The target is a transcriptional regulator with an XRE-family HTH domain from Amycolatopsis, possibly just one domain of the protein: MHEATPELGAALRAARKNAHWGVRELARRVGVHPAVISSWELGHRTPKPLDVAGILGALGVVGEQRQWILRMALTADLDRSLPGG

The starting antibody Fv, numbered sequentially along each chain: VH: EVQLQESGPSLVKPSQTLSLTCSVTGDSITNFPRSWIRKFPGNKLEYMGYISASGSTIYHPSLKSRISITRDTSKNQYYLQLNSVTTEDTATYYCARPPYYYWGQGTSVTVSS VL: DIVLTQSPATLSVTPGDSVSLSCRASQSVKNILHWYQQKSHESPRLLIKYDSTLESGIPSRFSGSGSGTDFTLSINSVETEDFGMYFCQQSRPRLATFGGGTKLEIK

This is the structural model for those sequences.
Amino acid sequence: MHEATPELGAALRAARKNAHWGVRELARRVGVHPAVISSWELGHRTPKPLDVAGILGALGVVGEQRQWILRMALTADLDRSLPGG
Amino acid sequence: EVQLQESGPSLVKPSQTLSLTCSVTGDSITNFPRSWIRKFPGNKLEYMGYISASGSTIYHPSLKSRISITRDTSKNQYYLQLNSVTTEDTATYYCARPPYYYWGQGTSVTVSS
Amino acid sequence: DIVLTQSPATLSVTPGDSVSLSCRASQSVKNILHWYQQKSHESPRLLIKYDSTLESGIPSRFSGSGSGTDFTLSINSVETEDFGMYFCQQSRPRLATFGGGTKLEIK
């Protein structure tokens, strides 16, 4: 659902802050412009599941938290990808 | 082991503010959203709202004029304030970790004169 | 709000019976429907998450199935410890809702 995008962004931002990483450091690690990280975290854009997996790997997010965030990403991607809306 | 424990008064007078604390151990409260849920007499459950992992809040529309959810990350605690209570706010209050909930043990609150 | 309607409100059975509890949603909650058990004076206990995934530590006699708006919790061969309230919950981000519950009681 598109309504999942702000919650996904909030979870990614919290994970980054808990790991004590800056936006620029994370952007370099995952290979995107820092503005893209900020846009994902604020819910202005929805990251693809592979982008989310890369972020979580870089930040060391494992276990139930990783599963929860990935499920949000997969749900958001499936809704965006479905024909007719 | 993650554990959530509610604390606060068991009796509150009408028109006062109900204030509850959820103490969390075994997990940082910034890893997940943190919710408040209540169960009325008659076993109906009501989702009240949450504070997101990043600290923003979402409240049920029926409560948003009276509810505040806050947190203190240094104490690993989060809080419920419900203003202007009436007897209809009598319930067991739970703190819980969404999206599928792991629940505290609950605290019974009676609103009575 | 997404309304979750549980039926029946009360289900009376003998230990050993197999039963099905229904949860119907006013709009699709596929992949975000969860089931809980609550016994008297206890906190809700997660049984099934994400429509059909059995929570760790929950007996295999519990199972969940569903098709987006119509969901079923099945208990194969009810045991005496299974009596209590059962709730469905949808976890759409920002505003979760609960069903009204089904009471499973001894006949």

All structures and binding effects described here are computational predictions rather than laboratory measurements.

The first design made the change light T53E in CDR-L2, where the threonine had no lasting contact with the target. The variant was predicted to bind about as well as its parent, the starting Fv. The glutamate formed a salt bridge with target R71, but an exposed charge pair may barely repay the cost of shedding water. The change was not kept.

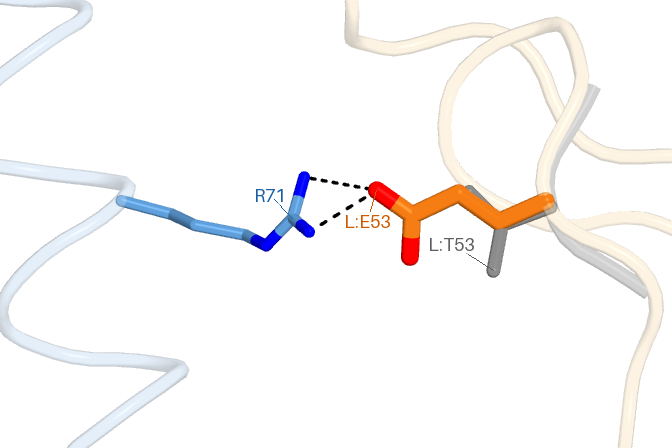
Light T53E beside target R71, with the old side chain in gray, the new one in orange and target residues in blue. Here and below, any dashes link polar atoms that lie close in one sampled model; the text counts only contacts that most of the models share.

The next design combined heavy P33N + S52V + Y100D. P33 in CDR-H1 had rested against target W68, S52 in CDR-H2 had grazed E7 and A10, and Y100 in CDR-H3 had hydrogen-bonded to E64. Following these changes, the modelled complex was far less stable, and they were dropped. The binder could not be placed reliably. Losing a nonpolar partner for W68 and bringing an acid toward E64 were both plausible causes.

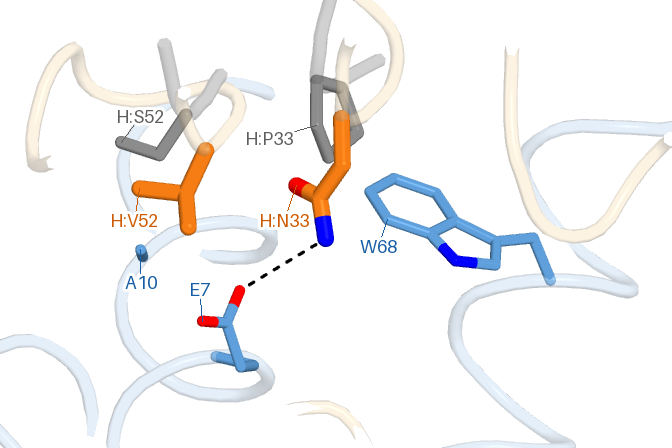
Heavy P33N and S52V with target E7, A10 and W68.

Heavy A53R came together with light R92Y + P93R. A53 had lain at the edge of target A11 and A14, while in CDR-L3, R92 had touched M1 and paired with E3, and P93 had sat against A4 and E7. Engineered into the parent, the set greatly loosened predicted binding and was discarded. No dependable structure emerged, though an arginine may have been too bulky beside the target's alanines.

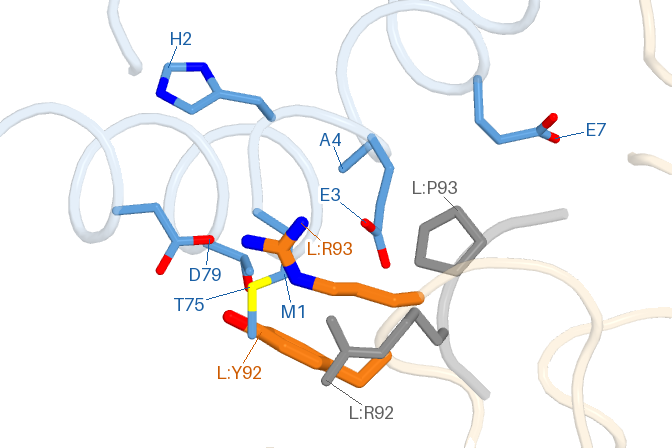
Light P93R and R92Y laid onto the parent's pose, near target M1, E3, A4, E7 and D79.

Light P93Q, on its own, replaced the proline lying against target A4 and E7. It produced a predicted gain in binding, and this design became the parent. The glutamine settled against E3, and light R92 left M1. Further away, light K30 gained a salt bridge to D79 and heavy T30 a backbone hydrogen bond to N18. Removing the rigid proline may have let the whole Fv seat itself differently.

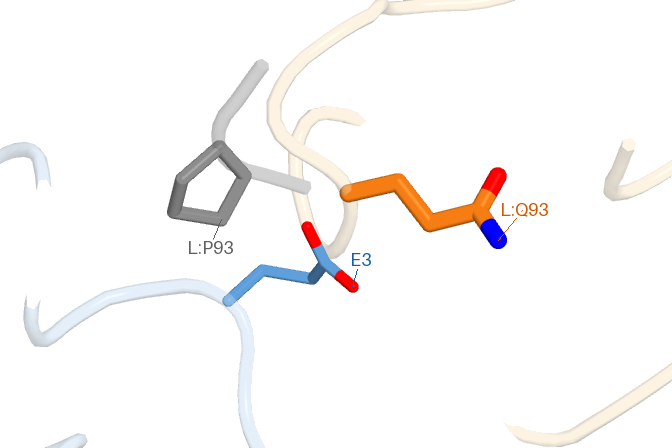
Light P93Q and target E3, with the old binder laid onto the new pose.

Heavy Y102L was then joined with light I32T + R94E. In the new parent, Y102 of CDR-H3 had leaned on target E64 and hydrogen-bonded to it, I32 of CDR-L1 had brushed T75, and R94 had made a backbone hydrogen bond to E3. Calculations indicated that the combination disfavored complex formation, so the parent stayed. L102 lost E64, T32 still only brushed T75, and E94 hardly reached E3 and P6. Heavy Y50 also let go of E7, and heavy T30 lost its backbone bond to N18. The missing tyrosine hydroxyl and an added acid near E3 and E7 could each have contributed.

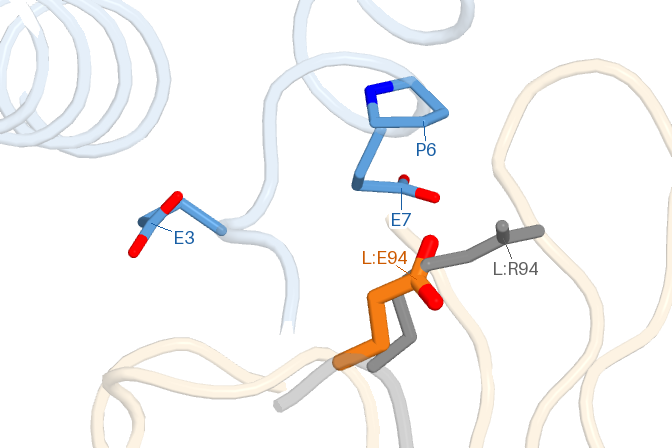
Light R94E with target E3, P6 and E7.

Another design paired heavy F32I + Y100E with light S28Q. F32 in CDR-H1 had nestled among target E64, Q65 and W68, whereas Y100 and S28 held no persistent contact in this parent. The variant was predicted to bind far worse and was set aside. Its position on the target was too uncertain to read contacts from. Isoleucine may have filled the ring's space poorly, and the glutamate may have been repelled by E64.

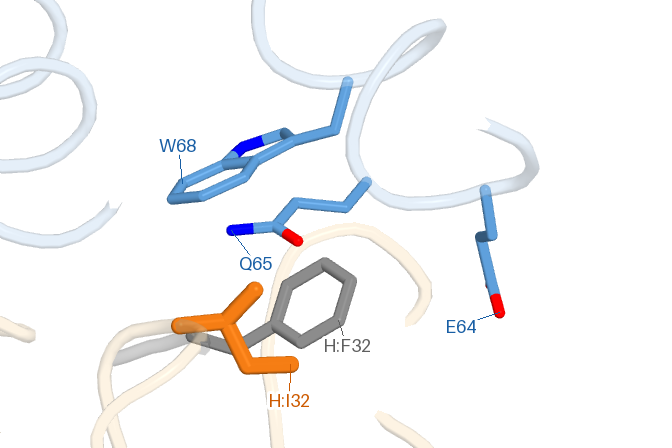
Heavy F32I laid onto the parent's pose, with target E64, Q65 and W68.

Heavy S54A + T57A in CDR-H2 accompanied light K30R in CDR-L1. S54 had touched target A10, T57 had no regular partner, and K30 had formed a salt bridge with D79. With these changes the computed complex was more stable, and all three were carried forward. A54 still touched A10, and A57 remained uninvolved. R30 kept the salt bridge, lay against L78 and hydrogen-bonded to the backbone of G85. Arginine's reach and additional hydrogen-bond donors offered a likely explanation, although the alanines may have helped.

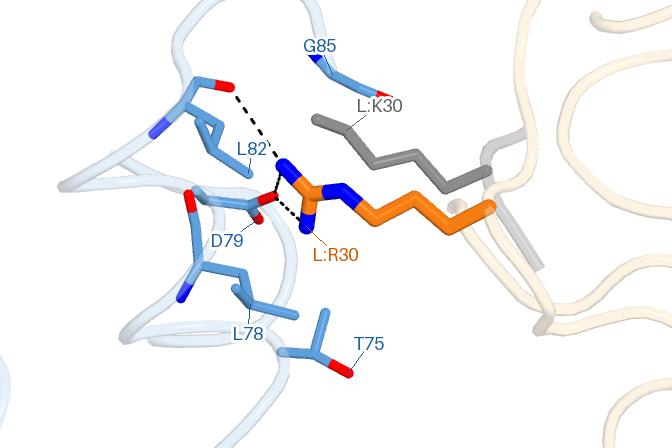
Light K30R with target L78, D79, L82 and G85.

Heavy F32L changed only the ring that sat among target E64, Q65 and W68. Built into the parent, it loosened predicted binding and was not retained. Leucine still met Q65 and W68 but missed E64, and neighboring heavy N31 lost its hydrogen bond to N18. Hydrophobicity alone was apparently insufficient here, and the broad, flat ring probably also helped position the loop.

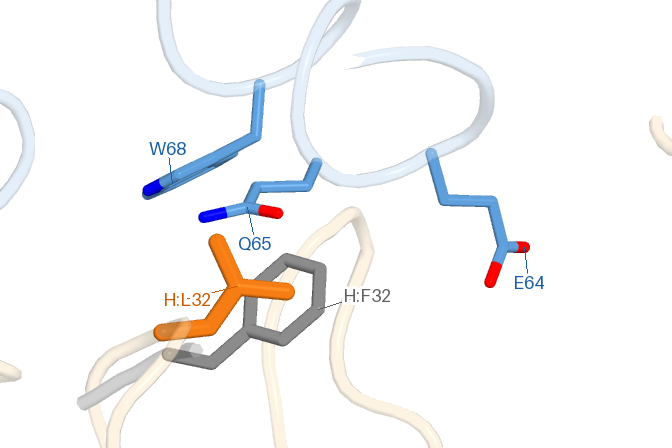
Heavy F32L with target E64, Q65 and W68.

Heavy N31G + P99N came next, with light R94N. N31 had hydrogen-bonded to target N18 and lain against Q65, also bonding to it through the backbone. P99 had rested on W68, and R94 had contacted E3 and paired with E7. Introduced into the parent, the set produced a predicted loss in binding and went no further. G31 kept only the backbone bond to Q65, N99 still met W68, and N94 merely skimmed H2 and P6. Polar contacts lost at two sites were a reasonable, if unseparated, explanation.

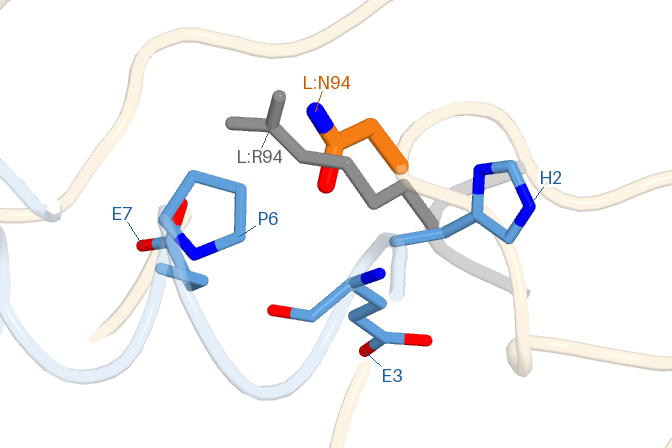
Light R94N with target H2, E3, P6 and E7.

The following design carried heavy Y50I + R97I and light Y50F. Heavy Y50 had lain against target E7 and hydrogen-bonded to it, R97 had formed a salt bridge with E64, and light Y50 had leaned on R71. The calculations indicated that these changes strongly disfavored complex formation, and none was kept. They gave no trustworthy binding arrangement. Isoleucine can neither donate a side-chain hydrogen bond nor balance a charge, so two target glutamates had probably lost key partners.

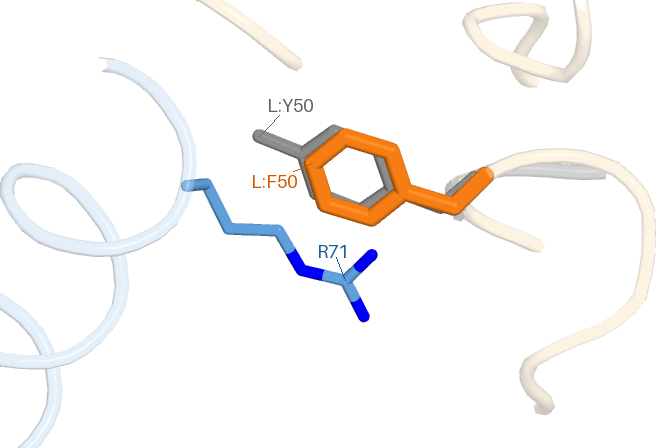
Light Y50F laid onto the parent's pose, next to target R71.

Light I32L altered a side chain that had only brushed target T75. The variant was expected to bind about as well, and the parent remained. Leucine made the same glancing contact, suggesting that branching mattered little at this peripheral position.

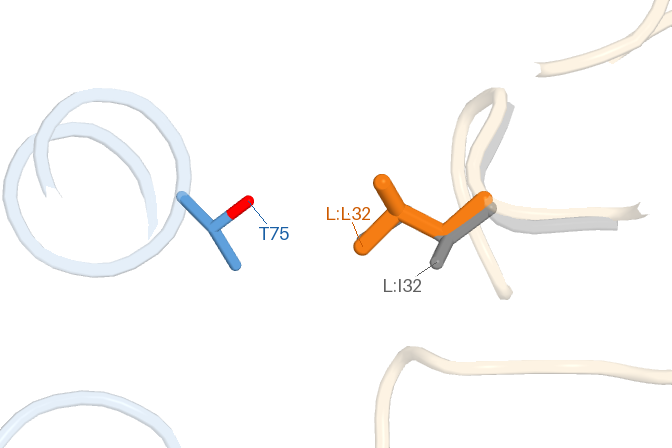
Light I32L beside target T75.

Heavy Y101G removed a CDR-H3 ring that had no sustained contact with the target. After this change the modelled complex was more stable, making the design the new parent. Glycine made no lasting contact either, so the contacts did not explain the gain. Extra backbone freedom may have helped the loop settle.

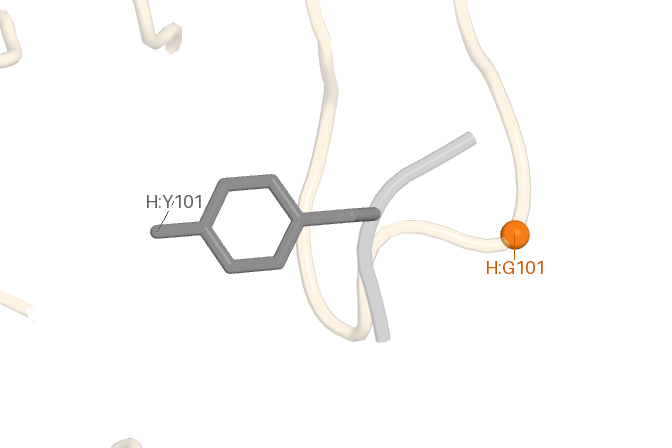
Heavy Y101G, with the old binder laid onto the new pose and no target residue close enough to draw.

Heavy Y102R was combined with light S28Y + R92S. Y102 had hydrogen-bonded to target E64 and lain against it, S28 had no stable partner, and R92 by now formed a salt bridge with D79. Engineered into the parent, these changes sharply loosened predicted binding and were abandoned. R102 did pair with E64, but Y28 only skirted G84 and G85, and S92 lost D79 and scarcely met E3. Heavy N31 lost its backbone bond to Q65, and light R30 slipped off L78. The new salt bridge apparently could not offset the losses.

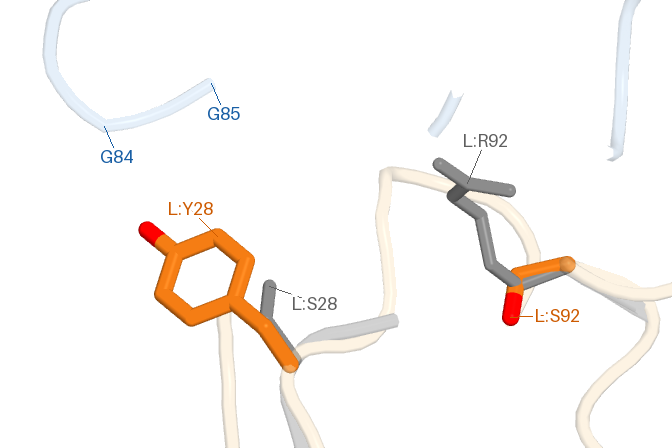
Light R92S and S28Y near target G84 and G85, with the old binder laid onto the new pose.

Heavy S52N + A53P + P98E followed. S52 had been in marginal contact with target E7 and A10, and A53 with A10, A11 and A14, while P98 in CDR-H3 had rested on W68. Together the changes produced a predicted gain in binding and entered the parent. N52 hydrogen-bonded to E7, P53 fitted against A11 and W68, and heavy Y100 came to lie on E64. E98 had no consistent partner. The closer fit of CDR-H2 probably outweighed the lost P98 contact, though no change was tested alone.

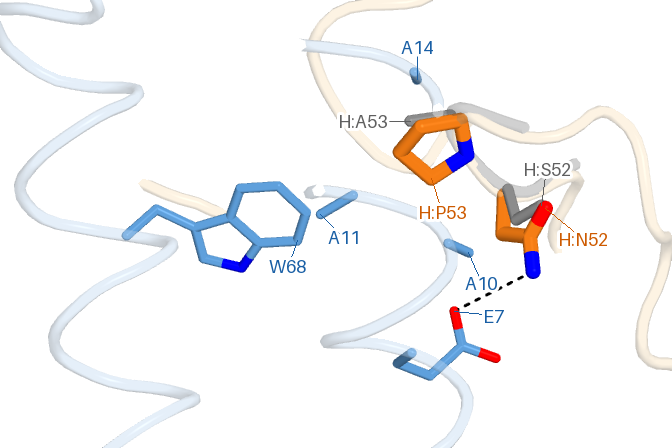
Heavy A53P and S52N with target E7, A10, A11, A14 and W68.

Heavy P53A + A54S and light R30K restored three starting residues. P53 had contacted target A11 and W68, and A54 had touched A10. R30 had lain on L78, paired with D79 and hydrogen-bonded to the backbone of L82. Calculations showed the set disfavoring complex formation, so the parent was retained. A53 only grazed the target's alanines, S54 still touched A10, and K30 held just the salt bridge. Heavy N52 also lost its bond to E7, and light R94 no longer lay against that residue. This supported a role for the proline and arginine without separating their effects.

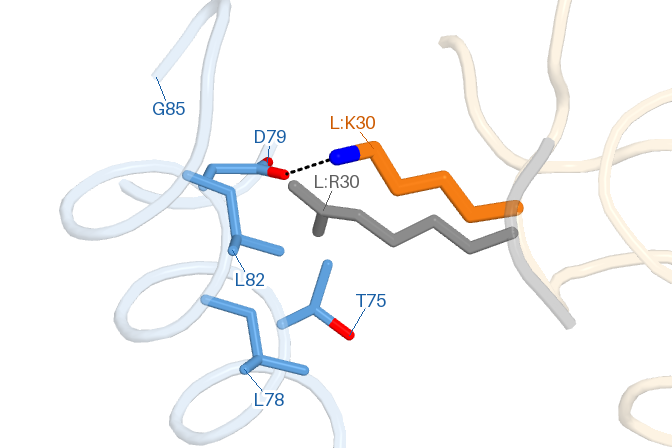
Light R30K with target L78, D79, L82 and G85.

Light R94F replaced an arginine that had lain along target E7 and formed a salt bridge with it. The variant was predicted to bind about as well and was not adopted. The ring contacted A4, E7 and M72, and light R30 gained a hydrogen bond to the backbone of L78. Added packing seemed to compensate for the lost charge pair, so a positive charge did not appear essential here.

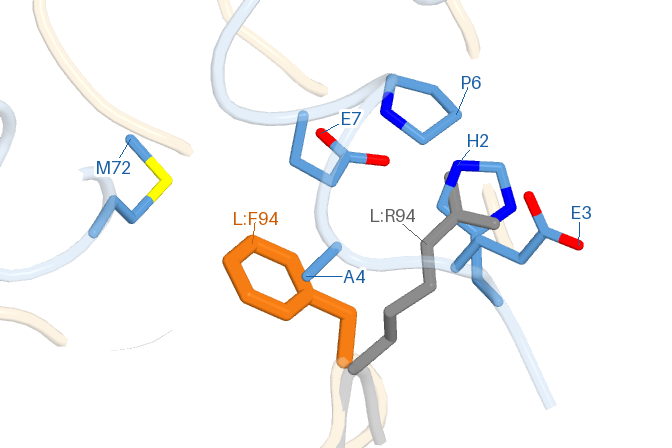
Light R94F with target A4, E7 and M72.

Heavy I58V + E98N was tried with light T53E. I58 in CDR-H2 had just reached target E7, and neither E98 nor T53 had a regular partner. Following the changes, the computed complex was about equally stable, and the parent stood. V58 still grazed E7, N98 stayed uninvolved, and E53 again paired with R71. As before, that salt bridge brought no evident benefit.

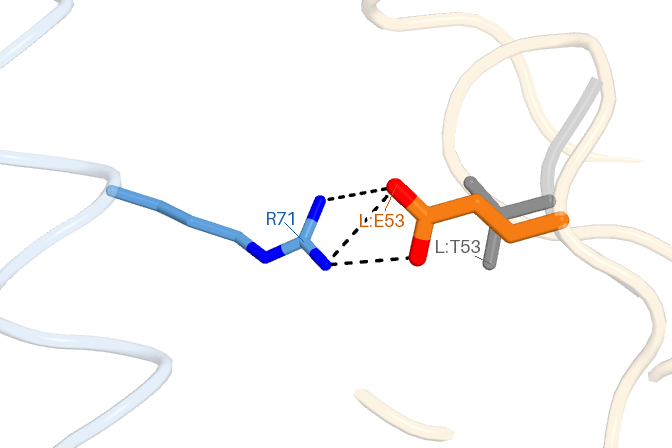
Light T53E next to target R71.

Light Y50W enlarged the CDR-L2 ring that had leaned on target R71. Placed in the parent, it roughly preserved predicted binding and was not carried forward. Tryptophan lay against the same arginine, suggesting that tyrosine already supplied the useful aromatic surface.

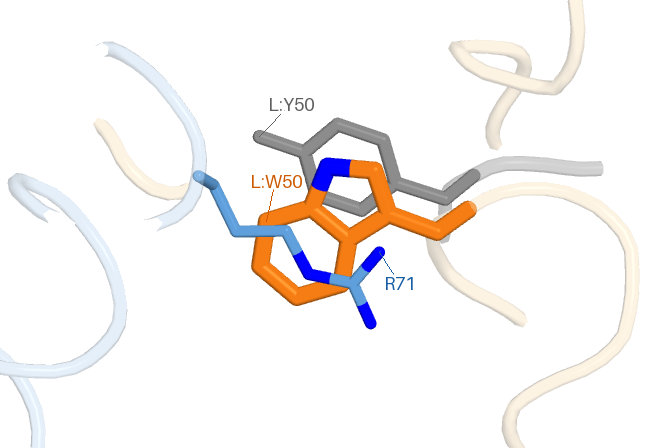
Light Y50W next to target R71.

The best design overall carried heavy S52N + A53P + S54A + T57A + P98E + Y101G and light K30R + P93Q. It was predicted to bind far better than the starting Fv, with a confidently modelled interface.

Its sequence: VH: EVQLQESGPSLVKPSQTLSLTCSVTGDSITNFPRSWIRKFPGNKLEYMGYINPAGSAIYHPSLKSRISITRDTSKNQYYLQLNSVTTEDTATYYCAREPYGYWGQGTSVTVSS VL: DIVLTQSPATLSVTPGDSVSLSCRASQSVRNILHWYQQKSHESPRLLIKYDSTLESGIPSRFSGSGSGTDFTLSINSVETEDFGMYFCQQSRQRLATFGGGTKLEIK

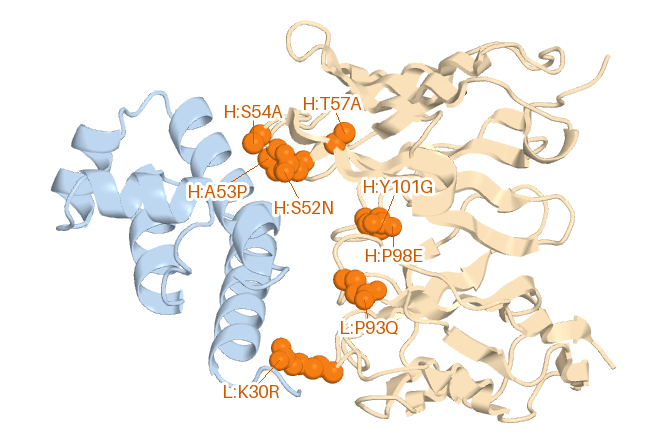
The final complex, with the target in pale blue, the binder in pale orange and the side chains that differ from the start as orange spheres.

The predictions favored a binder that covered target W68 and the nearby alanines with rings and small nonpolar side chains. Heavy F32, P33, P53 and P99 surrounded W68, while P53 and A54 met A11 and A10. Among these, the preference for phenylalanine over leucine at heavy 32 was shown by a single change.

Around that core, the models favored hydrogen-bond donors and positive charges facing the target's acids. Heavy R97 and Y102 engaged E64, heavy Y50 and N52 with light R94 engaged E7, and light R30 and R92 engaged D79. Heavy T30 and N31 supplied polar partners for N18. Glutamine at light 93 and glycine at heavy 101 each improved predicted binding alone, perhaps through loop conformation. Light 94 accepted arginine or phenylalanine, light 50 tyrosine or tryptophan, and light 32 isoleucine or leucine.

The predictions argued against shrinking heavy F32 and, less certainly because those changes came in groups, against acids at heavy 100 or light 94, a bulky residue at heavy 53, and removing the polar partners of N18, E7, E64 and D79. They gave no reason to add a salt bridge to target R71.